Side-chain swaps in a minibinder against a chemotaxis protein

Our target was a chemotaxis signal transduction protein from Oxalobacteraceae, possibly just one domain of it.

Here is the target's sequence: MLFLLFQIGQDHYALDTRQVAVVLSLANLKQIPASAPWVAGVFTYRGQSVPVIDLSQLALGRPAQRRLSTRMVLVHYPTPGPDSRLLGLVLEKSSEIMRREPSEFRDSGLDHSDAPYLGQVTDDARGLIQSVQVQDLLPPEVRAQLFPAAEQ

And here is the 84-residue minibinder we started from: HLPPEQDRIAFEGVMGLINRLQEKVQEMIDTGDLEKAADEIQGLMFEIQNGIFFTDFSEKNQKKLISLLNKAARRLNKFFAENQ

Predicted structure:
Amino acid sequence: MLFLLFQIGQDHYALDTRQVAVVLSLANLKQIPASAPWVAGVFTYRGQSVPVIDLSQLALGRPAQRRLSTRMVLVHYPTPGPDSRLLGLVLEKSSEIMRREPSEFRDSGLDHSDAPYLGQVTDDARGLIQSVQVQDLLPPEVRAQLFPAAEQ
Amino acid sequence: HLPPEQDRIAFEGVMGLINRLQEKVQEMIDTGDLEKAADEIQGLMFEIQNGIFFTDFSEKNQKKLISLLNKAARRLNKFFAENQ
């Protein structure tokens, strides 16, 4: 399996590329009033409105640095109904790819109730790498705001 | 996986992008001019990443492309670390 590596602060994380629709450069975003601070905004991609979240803001409470290695990665976010929706992720230092088999991952051994998007871990020369679970990124109230059922 | 000829053609295409990326990274390092090279390097990086993610390469060719992309990415990261 292929994983896109990225960082939150100094720590390494992995995104399963089967969940990736496309990797893009950073776009200018329209802000969404009354949204969580880590909801970075919305932009138009091929005629669709795509909401975007900042994973550095979500995890650390500080915005992602806008560097050359910072990417906007569109992922397939599962919703009720026949099709997934596009969700944009702003990811720092998201340049490297890692190949891993499922057997190379294990449970983290920690309680992630406050960060349910944190998944299994794998050992690497870069340190311990933790997977991010796309389906668990949005709390229900934020999901309802960004992906209202009437627009399915 | 792709049939062998389609795999070879796609591999050569992504290799060409990686070779161009390495040239642009080297030019940026040699000149120190981030802004001139930034858009092209960024465009090549995500084009290569998308190519690797969405092409069903053989395992051998996929591993080679990943190794070469990661090498270029590490060169970029080293340049930025040294210029902070």

Every structure and outcome here was computed, and none was confirmed by experiment.

Let's begin with N70E, a swap that sharply decreased the binder's predicted affinity. N70, on the binder's third helix, had rested against target E96 and hydrogen-bonded to the backbone of target I97. With glutamate there, no reliable complex emerged. Presumably an acid was unwelcome beside E96, and it could not donate a hydrogen bond as an amide can.

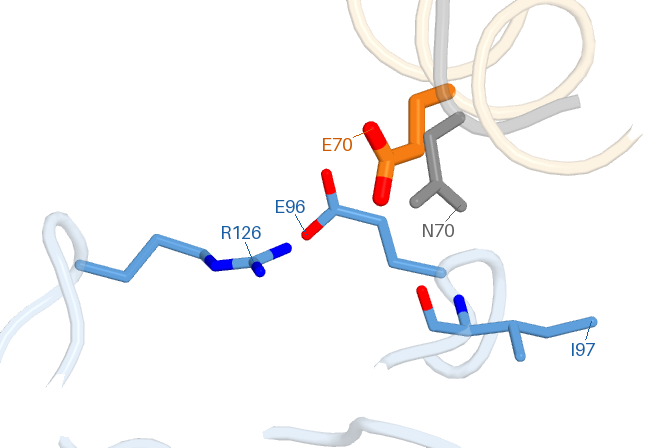
N70E, with the old side chain in gray, the new one in orange, and target E96, I97 and R126 in blue. The close-ups each come from a single predicted structure, whose polar contacts are dashed; the description keeps to bonds found in a majority of the models.

F53Y was likely a setback relative to the working design, which was still our starting sequence. On the second helix, either ring lay against target L4, T17, V23 and I97, but with tyrosine, binder Q49 lost its hydrogen bond to the backbone of target S95. The added hydroxyl may have sat poorly in this mostly nonpolar patch.

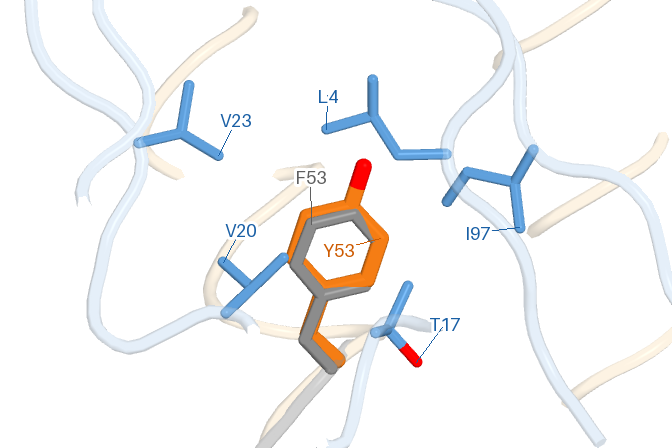
F53Y among target L4, T17, V20, V23 and I97.

For the Q49R mutant, binding was expected to be far weaker than the working design's. The glutamine had hydrogen-bonded from the second helix to the backbone of target S94 and S95, and with arginine the binder could not be placed with any certainty. A long, positive side chain was probably hard to accommodate there, particularly with target R71 nearby.

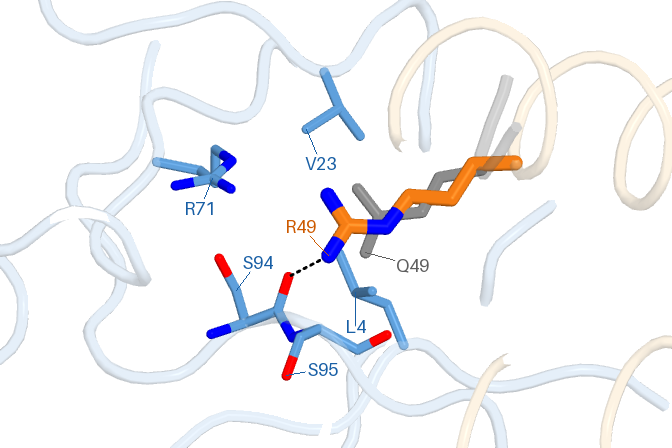
Q49R with target L4, V23, R71, S94 and S95.

Once K63Y was introduced, the design was modelled as a much weaker binder. This third-helix lysine had lain against target R99, so you might have thought that removing a like charge would help. Instead, no convincing bound arrangement remained. The ring may have been too bulky, but the contacts did not settle the cause.

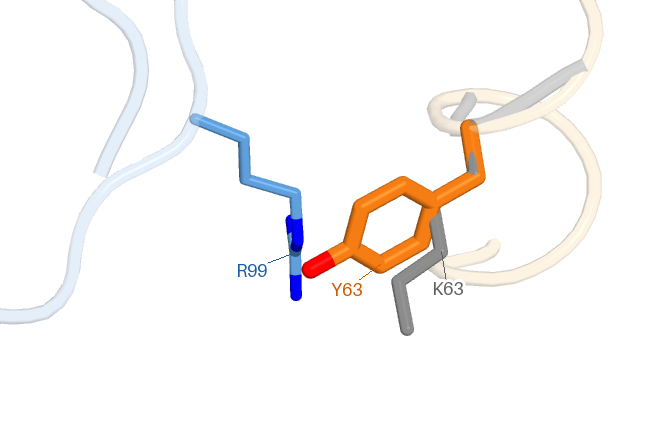
K63Y laid onto the earlier design's pose, beside target R99.

Within the second helix, M45D greatly lowered the computed affinity. Methionine had leaned on target S95, whereas the aspartate mutant had no dependable fit to the target. Trading a flexible, nonpolar chain for a short acid plausibly put a charge where water could not easily reach it.

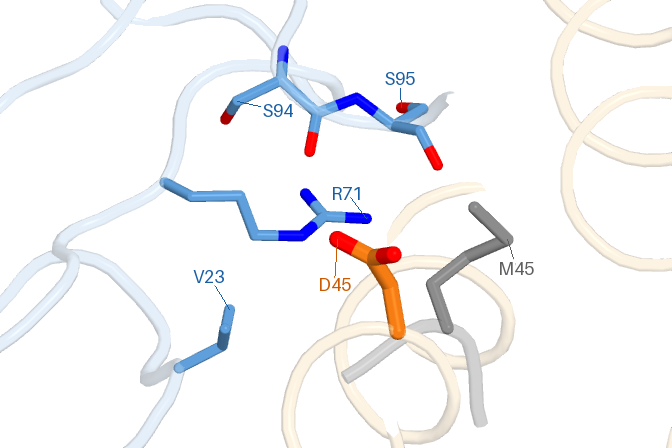
M45D laid onto the earlier design's pose, with target V23, R71, S94 and S95.

F53I was likely a large improvement. Phenylalanine had reached target L4, T17, V23 and I97, while isoleucine kept only T17, so the contacts alone did not explain the gain. One reading is that a smaller side chain, still nonpolar, let the helix sit more comfortably than either aromatic ring did. This mutant became the working design.

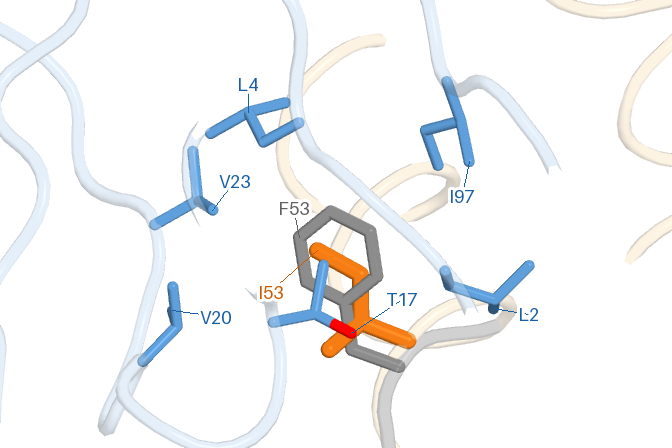
F53I among target L2, L4, T17, V20, V23 and I97.

With E59D, predicted binding was on par with the new working design's. Glutamate on the third helix had both rested on target R99 and formed a salt bridge with it. The shorter aspartate kept just the bridge, suggesting that the extra packing added little. The binder retained E59.

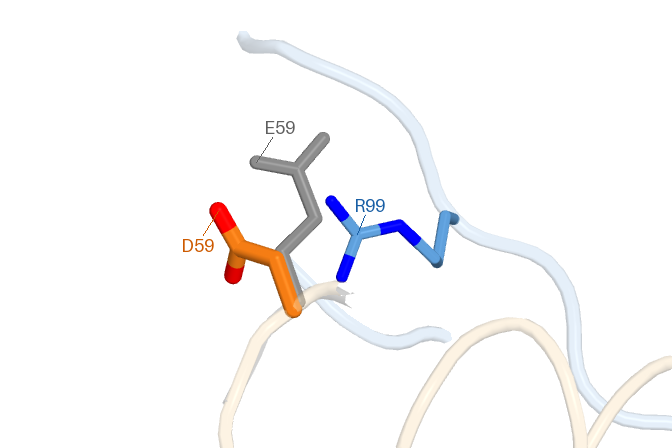
E59D beside target R99.

With F80E in place, the design became a tighter binder in the prediction. Phenylalanine, late in the third helix, had touched only L68 in a target loop. Glutamate lay against both R67 and L68 of that loop and hydrogen-bonded to the L68 backbone. That bond, and perhaps an acid's attraction to arginine, could account for the gain. F80E joined F53I in the working design.

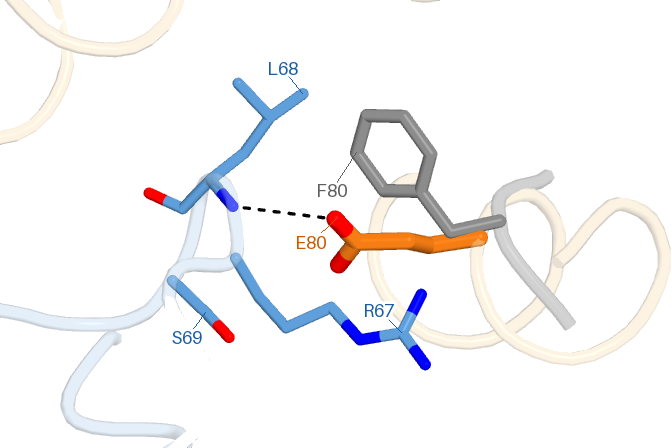
F80E with target R67, L68 and S69.

The I41T swap did not appreciably alter the computed affinity. This second-helix isoleucine had only grazed target L68, and the smaller, more polar threonine made no consistent contact with the target. There was apparently little to lose, and the swap was not kept.

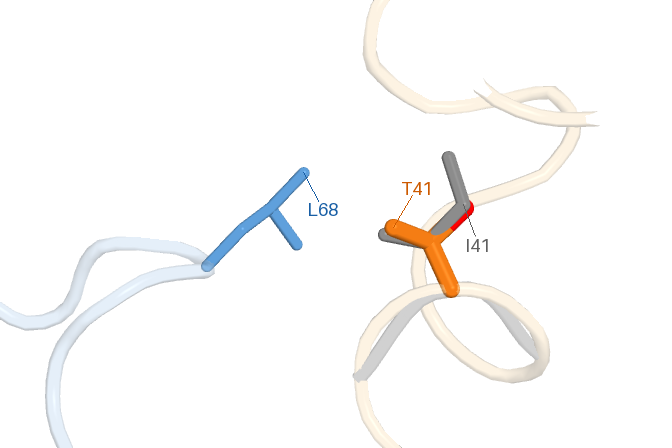
I41T near target L68.

N50D was probably a step backward. From the second helix, asparagine had sat against target V23 and hydrogen-bonded to its backbone, whereas aspartate merely brushed target V22. The two side chains are nearly the same shape, but aspartate is charged and lacks the amide's donor group, which this target strand seemed to need.

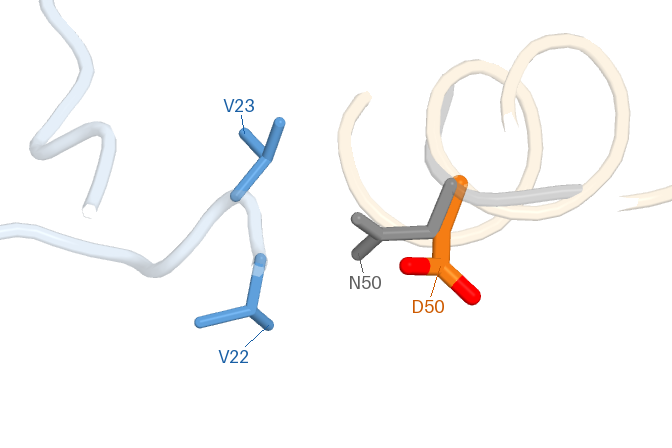
N50D beside target V22 and V23.

The Q42E mutant was expected to bind about as well as the working design. The second-helix glutamine had by now only faint contact with target R67, L68, T70 and R71, and glutamate settled against target S25 instead. The exchange seemed an even one, and the binder kept Q42.

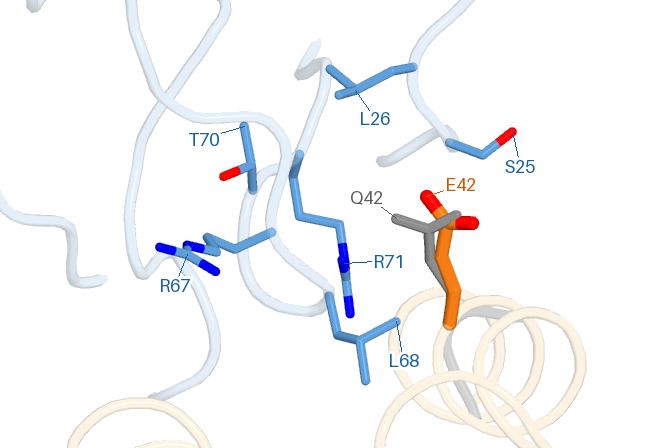
Q42E with target S25, L26, R67, L68, T70 and R71.

Once N50I went in, we had a weaker predicted binder. Isoleucine cannot hydrogen-bond through its side chain, and it hardly reached target V23. Binder I53 picked up target I97, but binder F54 came away from target A21 and V22. Taken with the aspartate mutant, this suggested that asparagine's bond to the backbone helped position this stretch of helix.

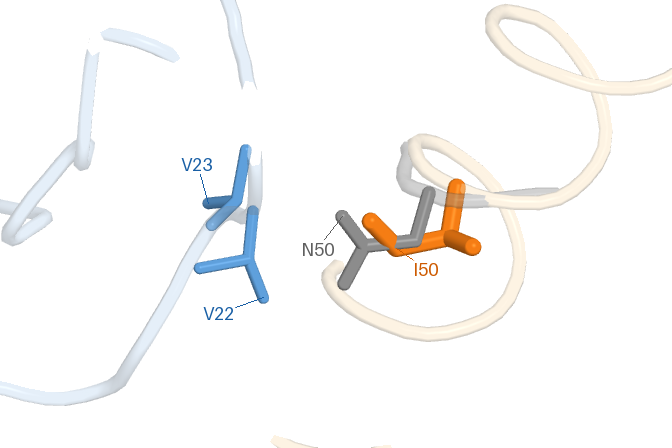
N50I beside target V22 and V23.

Q49T left the modelled affinity essentially unchanged. In the working design, glutamine touched target V23 and hydrogen-bonded to target R71 and the backbone of S94 and S95. Threonine gave up the backbone bonds, but rested on V23 and R71 and kept the bond to R71. So a smaller neutral, polar residue seemed acceptable where arginine earlier had not been. Glutamine stayed.

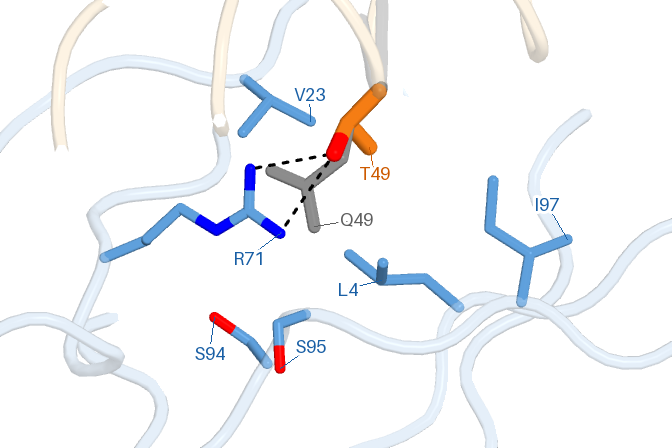
Q49T with target L4, V23, R71, S94, S95 and I97.

I53Q was likely a major setback. Glutamine met target T17 just as isoleucine had, although binder F46 lost contact with target S25. That was a small visible change for so large an effect. As with tyrosine, the cost may have come from bringing a polar group into largely hydrophobic surroundings.

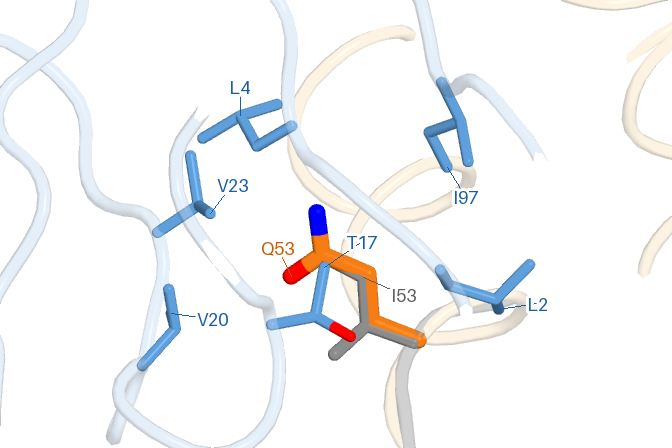
I53Q among target L2, L4, T17, V20, V23 and I97.

For Q84E, expected binding was level with the working design's. Either residue, in the loop at the binder's very end, lay against target R67. The new charge produced no salt bridge, perhaps because a chain end tends to be mobile and exposed to water, and the swap was left behind.

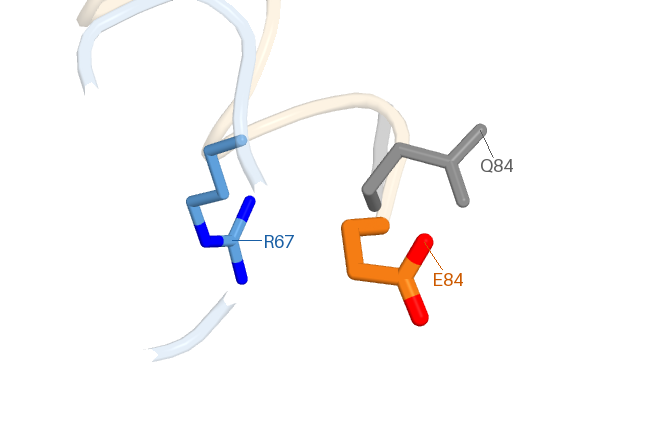
Q84E beside target R67.

When E59D was introduced again, now alongside F80E, the predicted binder was neither tighter nor weaker. As before, aspartate lost the packing against target R99 and held on to the salt bridge. Either acid appeared to serve, and the working design kept glutamate.

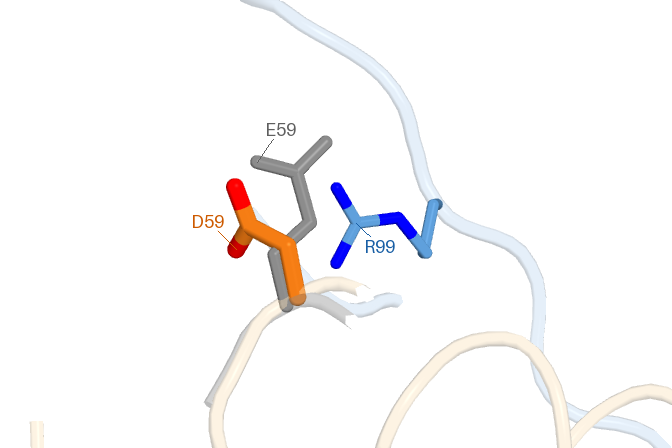
E59D with target R99.

On the third helix, N77S made no real difference to the predicted affinity. Asparagine had only skimmed target S69 and S95, and the shorter serine had no lasting contact at all. The position seemed to contribute little in this design, and it remained asparagine.

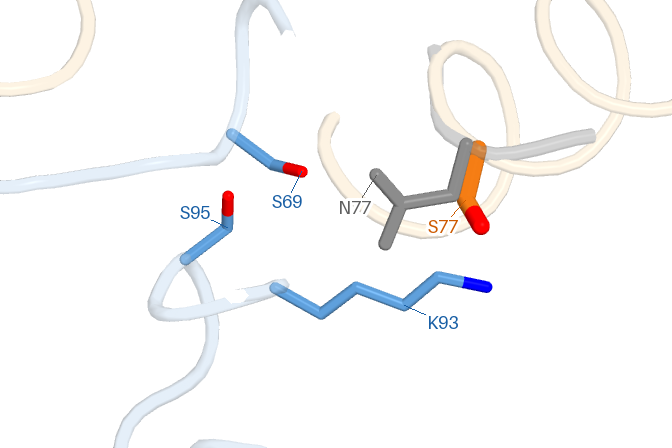
N77S near target S69, K93 and S95.

E80W was likely a change for the worse. Tryptophan still lay against target L68, but it lost glutamate's contact with target R67 and the hydrogen bond to the L68 backbone. This echoed the original phenylalanine, and suggested that a large aromatic surface could not stand in for the polar interaction.

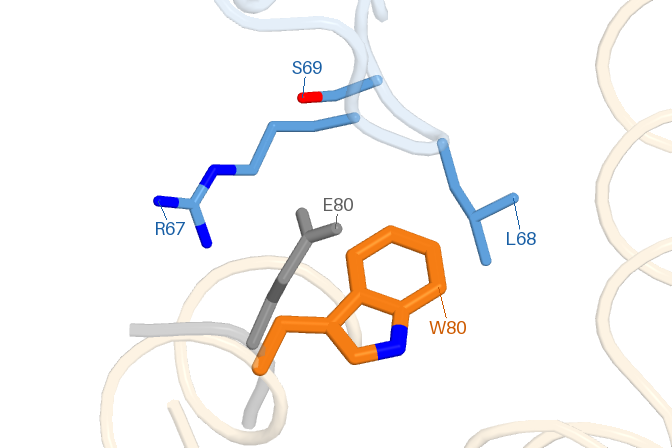
E80W with target R67, L68 and S69.

For the L76A mutant, binding was expected to be stronger than the working design's. The third-helix leucine had pressed on target L68, which alanine scarcely reached. Meanwhile M28, on the binder's first helix, came against L68, and binder N77 gained a hydrogen bond to target S95, as binder M45 and A73 lost contact with that serine. Trimming the leucine may have made room for the target's loop to settle differently. The swap was carried forward.

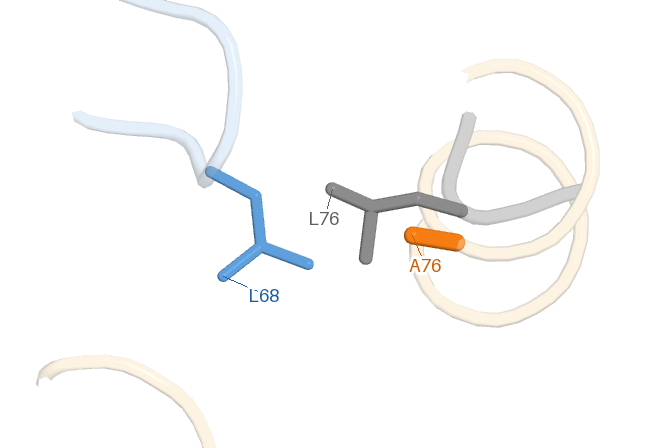
L76A near target L68.

That made F53I/L76A/F80E the best design overall, with a confidently modelled interface and far stronger predicted binding than the start.

Here is its sequence: HLPPEQDRIAFEGVMGLINRLQEKVQEMIDTGDLEKAADEIQGLMFEIQNGIIFTDFSEKNQKKLISLLNKAARRANKFEAENQ

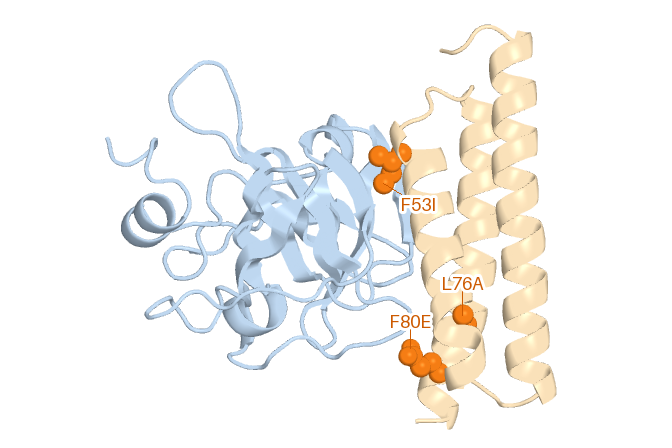
The whole final complex, with the target in pale blue, the binder in pale orange, and the side chains that differ from the start as orange spheres.

So what did this target want from a binder? On the binder's second helix, the predictions favored a compact, nonpolar isoleucine at 53 over an aromatic or polar residue, and asparagine at 50 to bond with the backbone of target V23. They favored a neutral, polar residue at 49, either glutamine or threonine, and methionine over aspartate at 45. Binder F46 and F54 covered the target from V20 to S25, and binder I52, I66 and L69 gathered around target I97, though none of these was varied.

On the third helix, the preferred design had asparagine at 70 for the backbone of target I97, and an acid of either length at 59 with lysine at 63 facing target R99. Around target L68, the predictions favored a small residue at binder position 76 and glutamate at 80. The single swaps tried at binder positions 41, 42, 77 and 84 mattered little. What to avoid in the binder, by these predictions, was an acid at 45, 50 or 70, isoleucine at 50, arginine at 49, glutamine at 53, and aromatic bulk at 53, 63 or 80.